# Reading a nanobody interface on an SMI1/KNR4 family protein

An aspartate sits in a loop of our target, an SMI1/KNR4 family protein from Pseudomonadota, ringed by serines and a threonine from a 125-residue nanobody. All structures and binding effects here are computed predictions, not measurements.

Target: MAKFELYAAEQLPQGFEFPAEIKDFAATGKHPDLGPWWFIDANSRAGKLAYSARQHDGRNLIPFAKVDDGRGDVACFDGDDLSGDPKVLMLVLDDSGRSYSFTNFSQWKAAALKDAAN

Starting nanobody: EVQLLESGGGEVQPGGSLRLSCAASGFILVFFSMSWYRQAPGKQREWVSTITSSERITYAESVKGRFTISRDNAKNTLYLQMSSLRAEDTAVYYCAKVAPYRSLYGKSPSDYDYWGQGTLVTVKP

The two are predicted to dock like this:
């Protein structure tokens, strides 16, 4: 699996901490097969576009994953959640009007694994 | 509203080159998986190439090494660079956006929810 970069400190809200598990995935490139979900490399074209797109949402979003099955969904941490295990808020970039969230990274990951199993 | 508008088709001699464009509106193209299809007269639509939102690229065997799919986020546009064109490449070329919850490498037209109007490519003898 390929390593990826998370957003740098100057791009993050003061006091925000990524969950330990995604930091490990980024540093090692070792994570479960998440089916159509893939982790965003902050330095990639997709990472730069996701960071820019979040600015039109109004919530303090930190993107970390994108689904690659035709949905316009980007998984983001809630940048206002400074617990070190932040809520996951969905940025929906299609015109569906969907809005949904997860209590933390583990709950999002469980949902992504379920998508992989269909 | 989602719209896809192809352009760049025309007549070309065998061995020639063309670049097709697919201008997208109503969505940010690089966040979605996109494909090119083609349809010769009297035949079914044929998958040509796919680029995924994660930048993975695949081609039909009949076009590998001759066609290159790409996109430009500043112009919100998908491209198909065609070279070494042959008579069998004559077709109407369509761009298409993968529908939600579909296989990225599905080759059925039903895997796509939006299609362009098509642009005609004619390769002369």
């Amino acid at each position: 699996m390929a390593k990826f970069e998370l957003y740098a400190a100057e791009q993050l809200p003061q006091g925000f901490e990524f969950p330990a598990e995604i930091k490990d995935f980024a540093a090692t490139g070792k994570h479960p097969d998440l089916g159509p979900w893939w982790f965003i490399d902050a330095n990639s074209r997709a990472g730069k576009l996701a960071y820019s797109a979040r600015q039109h949402d109004g919530r303090n979003l930190i993107p970390f994953a994108k689904v690659d099955d035709g949905r316009g969904d980007v998984a983001c941490f809630d940048g206002d959640d400074l617990s070190g295990d932040p809520k996951v808020l969905m940025l929906v970039l299609d015109d569906s009007g969907r809005s949904y969230s997860f209590t933390n990274f583990s709950q999002w990951k469980a949902a992504a694994l379920k998508d992989a199993a269909n | 509203e989602v719209q896809l508008l192809e352009s760049g088709g025309g007549e070309v001699q065998p061995g020639g080159s063309l670049r097709l464009s697919c201008a997208a509106s109503g969505f940010i193209l690089v966040f979605f998986s996109m494909s090119w299809y083609r349809q010769a007269p009297g035949k079914q639509r044929e998958w040509v190439s796919t680029i995924t939102s994660s930048e993975r690229i695949t081609y039909a065997e009949s076009v590998k090494g001759r066609f290159t799919i790409s996109r430009d986020n500043a112009k919100n546009t998908l491209y198909l660079q065609m070279s070494s064109l042959r008579a069998e490449d004559t077709a109407v070329y369509y761009c298409a956006k993968v529908a939600p919850y579909r296989s990225l490498y599905g080759k059925s037209p039903s895997d796509y929810d939006y299609w362009g109007q098509g642009t005609l490519v004619t390769v002369k003898p």

Numbering is sequential along each chain, not an antibody scheme. That aspartate is Asp68, and all three binding loops, CDR1 to CDR3, reach it. Each mutant is built on and compared with the parent, the best design so far.

1. Q: Does the nanobody bind better with S54D? A: No, it is predicted to bind worse. Ser54 in CDR2 touches target Trp38 and hydrogen-bonds to target Asp68. The mutant has no reliable modelled pose, plausibly because the two aspartates repel each other.

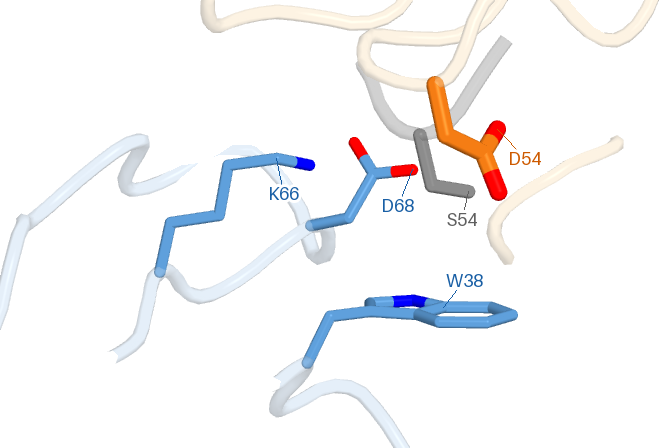
S54D beside target Trp38, Lys66 and Asp68, with the old side chain gray, the new one orange and target residues blue. Dashes in these pictures mark polar contacts in a single prediction; some don't hold up in repeat predictions, and the text doesn't count them.

2. Q: Consider F31P with K97S. Do they raise, lower or preserve binding? A: They lower predicted binding, leaving no dependable pose. CDR1's Phe31 nestles against target Leu49, Ala50, Lys66 and Leu93, while CDR3's Lys97 only grazes target Gly70. Losing the ring is a likely cost, though neither edit is isolated.

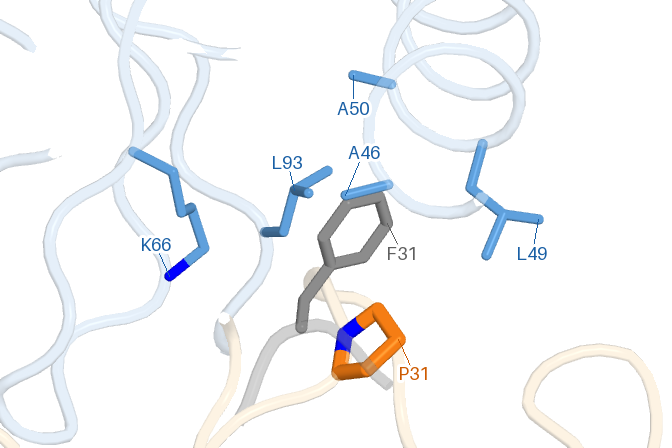
F31P overlaid on the parent's pose, near target Leu49, Ala50, Lys66 and Leu93.

3. Q: What happens to affinity when S54K and A99N are introduced? A: Predicted affinity falls. Lysine removes the binder hydroxyl facing target Asp68, and asparagine enlarges CDR3's Ala99, which brushes target Asp69 and Gly70. With no trustworthy pose, the contacts cannot say which matters.

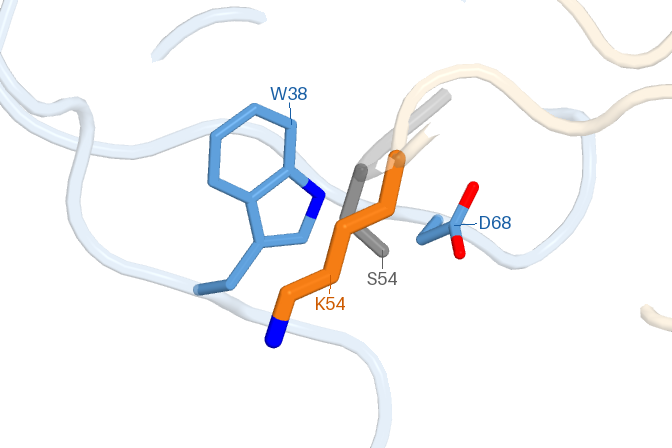
S54K beside target Trp38 and Asp68.

4. Q: Do F31N and L104F leave binding unchanged? A: No, modelled binding goes down, and the pose is uncertain. Asparagine offers the target's leucines little nonpolar surface, while phenylalanine adds bulk where CDR3's Leu104 rests on target Asp68. Either could hurt.

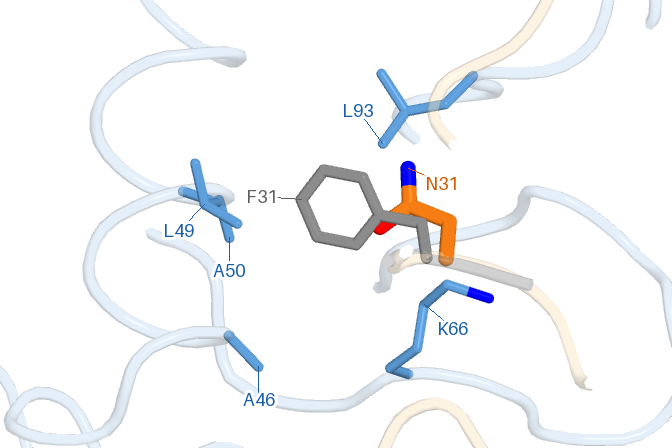
F31N overlaid on the parent's pose, near target Leu49, Ala50 and Leu93.

5. Q: Quick question: do F31K and S53Y improve binding? A: No, predicted binding is worse, with no convincing pose. One edit puts charge in the binder's hydrophobic contact. The other replaces CDR2's Ser53, which bonds to target Asp68 through both backbone and side chain, with a large ring. Both are plausible liabilities.

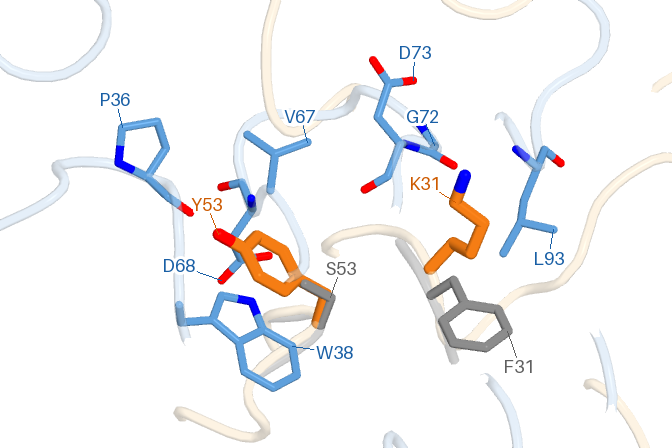
F31K and S53Y overlaid on the parent's pose, near target Trp38, Asp68 and Leu93.

6. Q: Would ordering S53R with Y101T give me a better binder? A: No, a worse one is predicted, and its placement is unclear. The binder gives up Ser53's hydroxyl and the CDR3 ring that lies against target Arg71. Binder Tyr101 also pairs backbones with target Asp69, something threonine could in principle preserve.

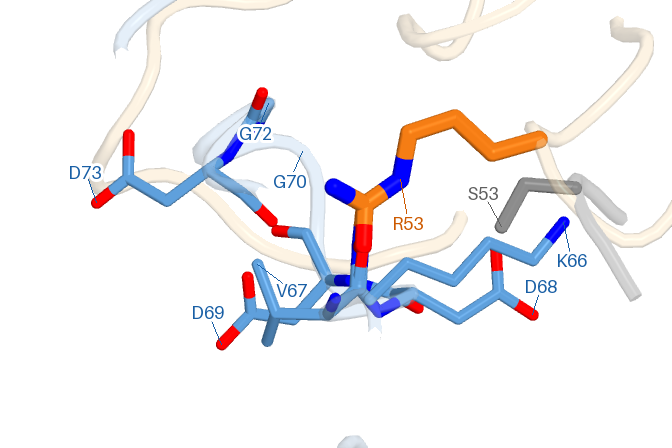
S53R beside target Lys66, Val67, Asp68 and Asp69.

7. Q: Does the nanobody bind better with S53I? A: No, it is expected to bind worse, and no clear pose emerges. Isoleucine cannot reproduce serine's side-chain hydrogen bond to target Asp68, and its branched bulk may crowd the site.

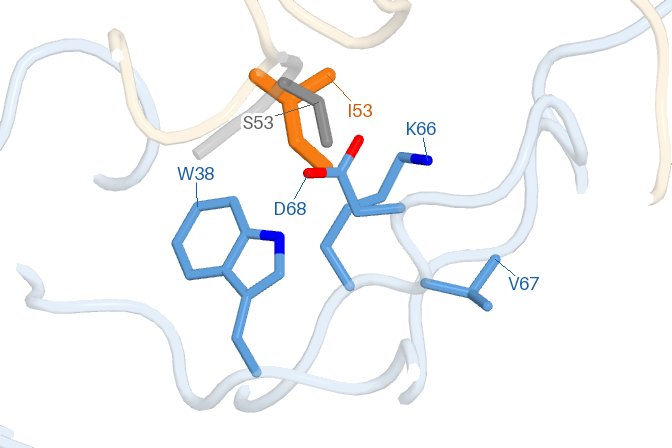
S53I beside target Trp38, Lys66, Val67 and Asp68.

8. Q: Consider T52D with E55D. Is binding raised, lowered or preserved? A: Lowered in the prediction, with no settled pose. In CDR2, Thr52 hydrogen-bonds to target Asp68 and Glu55 forms a salt bridge with target Arg45. The first edit may introduce repulsion, while the second keeps the charge but shortens its reach.

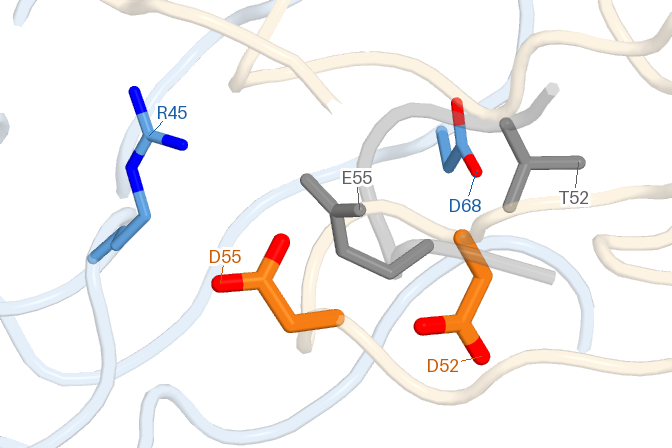
T52D and E55D beside target Arg45 and Asp68.

9. Q: What happens to affinity with A99L? A: Computed affinity falls. Binder Ala99 only skims target Asp69 and Gly70, and the mutant cannot be placed reliably, so contacts explain little. Perhaps CDR3 needs a small residue here to hold its shape.

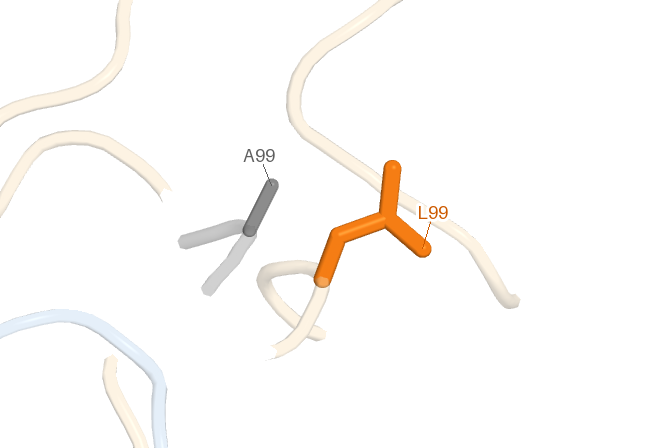
A99L, with no target residue close enough to draw.

10. Q: Do S54R and Y101G leave binding unchanged? A: No, predicted binding goes down, and the pose is unresolved. Arginine replaces a hydroxyl bonded to target Asp68. Glycine removes the ring against target Arg71 and may loosen CDR3. This pair alone cannot separate the effects.

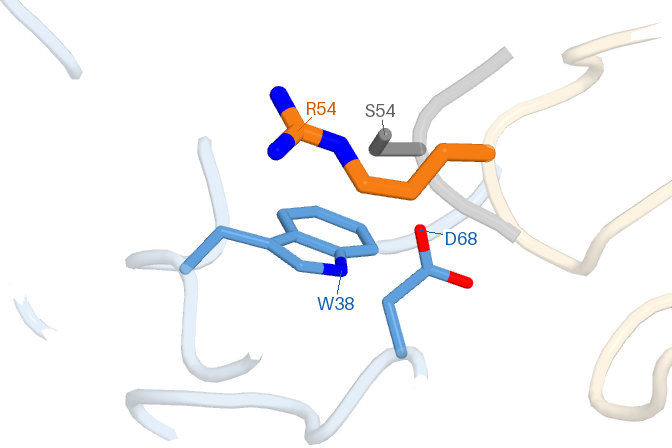
S54R beside target Trp38 and Asp68.

11. Q: Quick question: does S33P improve binding? A: Yes, predicted binding goes up greatly. In CDR1, Ser33's hydrogen bond to target Asp68 gives way to proline packing, and binder Tyr105 gains a bond to that aspartate's backbone. Binder Phe32 loses contact with target Arg71, as does binder Leu104 with target Asp68. Proline may hold the loop in a favorable shape. This mutant becomes the parent.

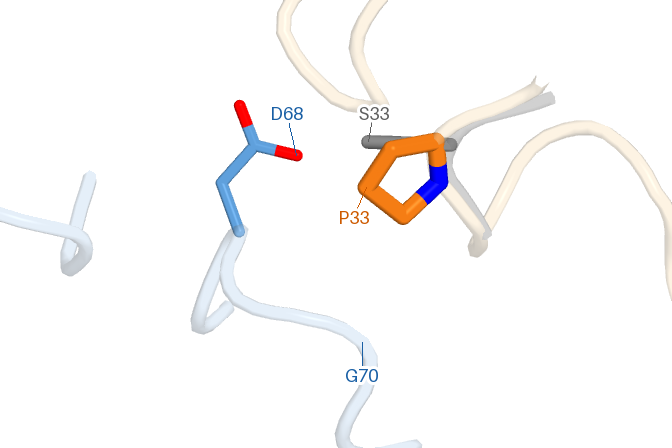
S33P beside target Asp68 and Gly70.

12. Q: Would ordering P100H give me a better binder? A: No, a far worse one is predicted, without a credible pose. CDR3's Pro100 makes only glancing contact with target Asp69, Gly70 and Arg71, too little to explain the drop. Altered loop shape or crowding by histidine might.

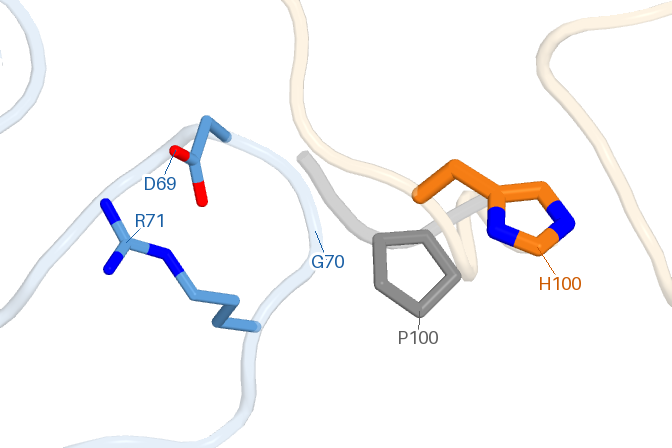
P100H beside target Asp69, Gly70 and Arg71.

13. Q: Does the nanobody bind better with F31R? A: No, modelled binding is far worse, with no firm pose. In this parent, Phe31 contacts target Ala46, Leu49, Ala50, Lys66 and Leu93. This single edit suggests that the largely nonpolar patch suits an aromatic ring much better than a charged group.

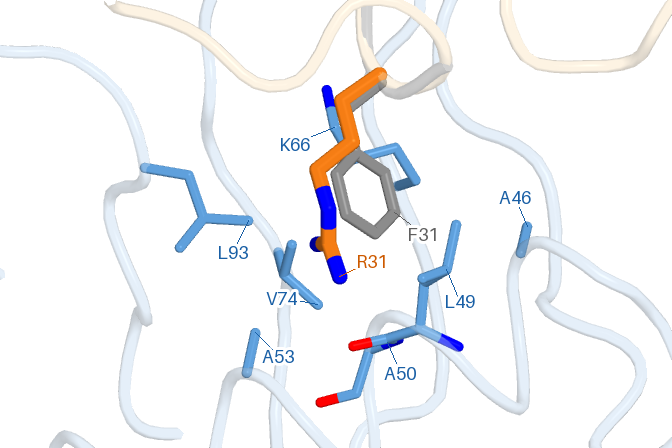
F31R overlaid on the parent's pose, near target Ala46, Leu49, Ala50, Lys66 and Leu93.

14. Q: Consider S53G with S54R. Do they raise, lower or preserve binding? A: They roughly preserve predicted binding. Binder position 53 loses side-chain bonds to target Trp38 and Asp68 but keeps its backbone bond. Binder Arg54 still touches that tryptophan, forms a salt bridge and a backbone bond with the aspartate, and reaches target Gly35's backbone. Gains may offset losses, and the parent stays.

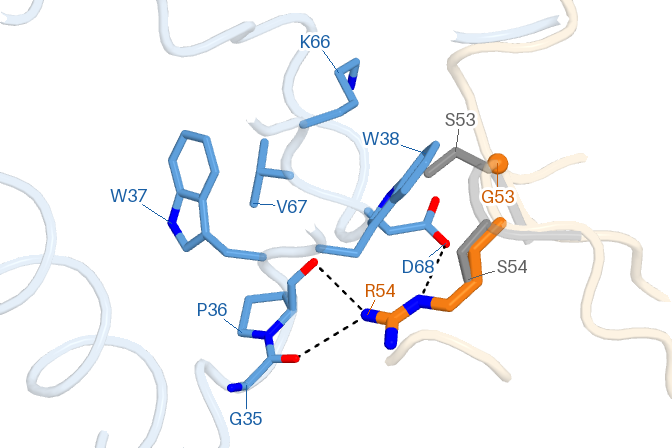
S53G and S54R beside target Gly35, Trp38 and Asp68.

15. Q: What happens to affinity with V98L and L104P? A: Predicted affinity rises. In CDR3, Val98 hardly reaches target Gly70, whereas the longer leucine lies against target Asp69 and Gly70. Binder position 104 goes from no steady contact to grazing target Asp68. Binder Phe32 regains target Arg71, while binder Tyr105 loses its bond. Closer packing or a stiffer loop could be responsible, and both edits carry forward.

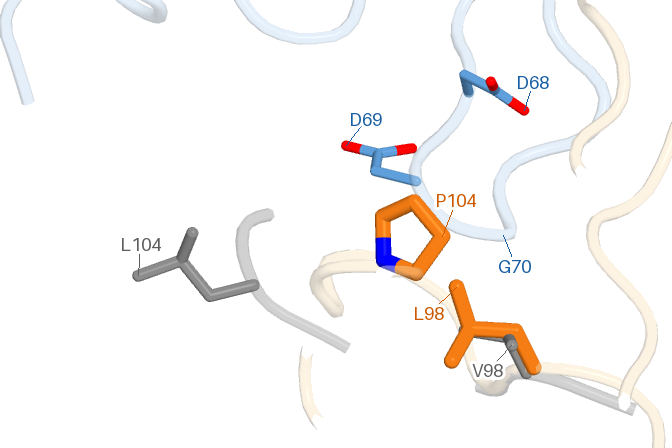
V98L and L104P beside target Asp68, Asp69 and Gly70.

16. Q: Do V30F and S54R leave binding unchanged? A: No, computed binding goes up. CDR1's Val30 touches only target Leu49, while phenylalanine also covers Arg45 and Ala46 on that helix. Binder Arg54 keeps contact with target Trp38 but lacks serine's bond to target Asp68. Binder Ser53 also loses its bond to target Trp38, and framework Asn73 its contact with target Arg45. Broader helix coverage may outweigh these losses, though neither edit is tested alone. Both join the parent.

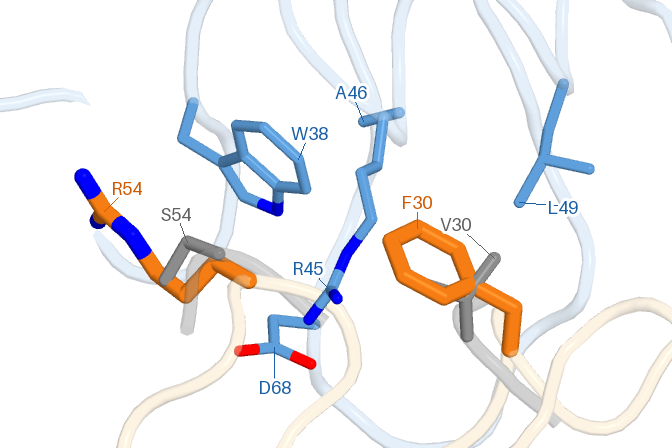
V30F and S54R beside target Trp38, Arg45, Ala46, Leu49 and Asp68.

17. Q: Quick question: do F30I and S53M improve binding? A: No, predicted binding is worse. Binder Ile30 reaches only target Leu49, and methionine trades serine's bonds to target Asp68 for packing against target Trp38, Ala46 and Lys66. Binder Phe31 gains target Ala53, but binder Pro33 and Thr52 both lose the aspartate. The new packing apparently cannot repay the combined losses, so the parent stays.

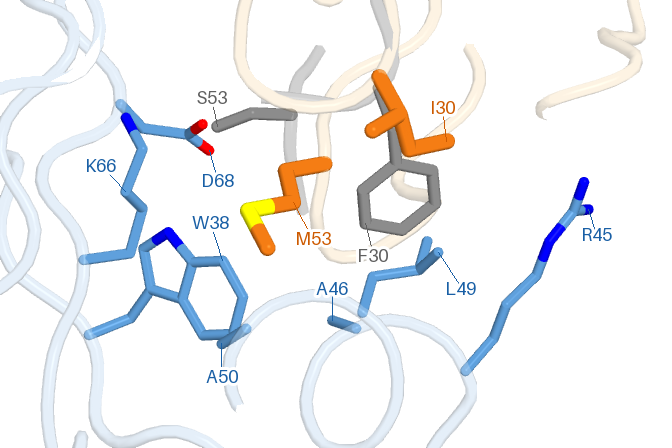
F30I and S53M beside target Trp38, Ala46, Leu49, Lys66 and Asp68.

The best design carries V30F, S33P, S54R, V98L and L104P. It is predicted to bind far better than the start, with a confidently modelled interface.

Final nanobody: EVQLLESGGGEVQPGGSLRLSCAASGFILFFFPMSWYRQAPGKQREWVSTITSRERITYAESVKGRFTISRDNAKNTLYLQMSSLRAEDTAVYYCAKLAPYRSPYGKSPSDYDYWGQGTLVTVKP

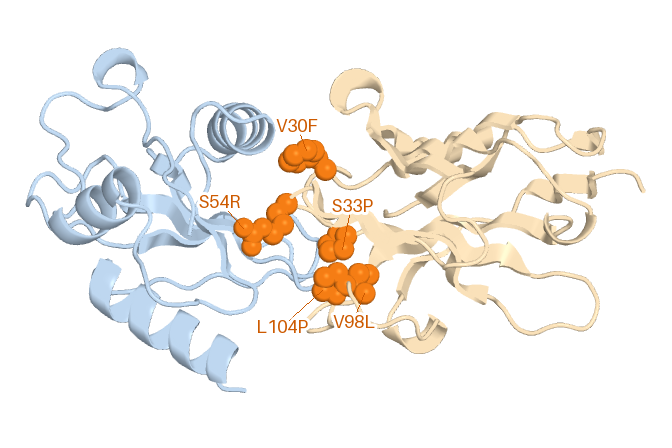
The final complex, with the target pale blue, the binder pale orange and side chains that differ from the start as orange spheres.

What does this target want? The predictions favor an aromatic CDR1: Phe30 along the target's helix, Phe31 against target Leu49 and Leu93, and Phe32 over target Gly70 to Gly72 and Asp94. Around target Asp68, they favor proline at binder position 33 and small hydrogen-bond donors at 52 and 53, although glycine at 53 is tolerated alongside Arg54. Binder position 54 accepts serine or arginine against target Trp38, and binder Glu55 pairs with target Arg45. In CDR3, the favored design packs Leu98 against the target's loop, bonds the backbones of Tyr101 and Arg102 to target Asp69, and has prolines at 100 and 104.

The predictions argue against acidic side chains beside target Asp68, bulky ones at binder positions 53 and 99, and replacing binder Phe31 or Pro100. Even a residue that scarcely meets the target can be costly to change.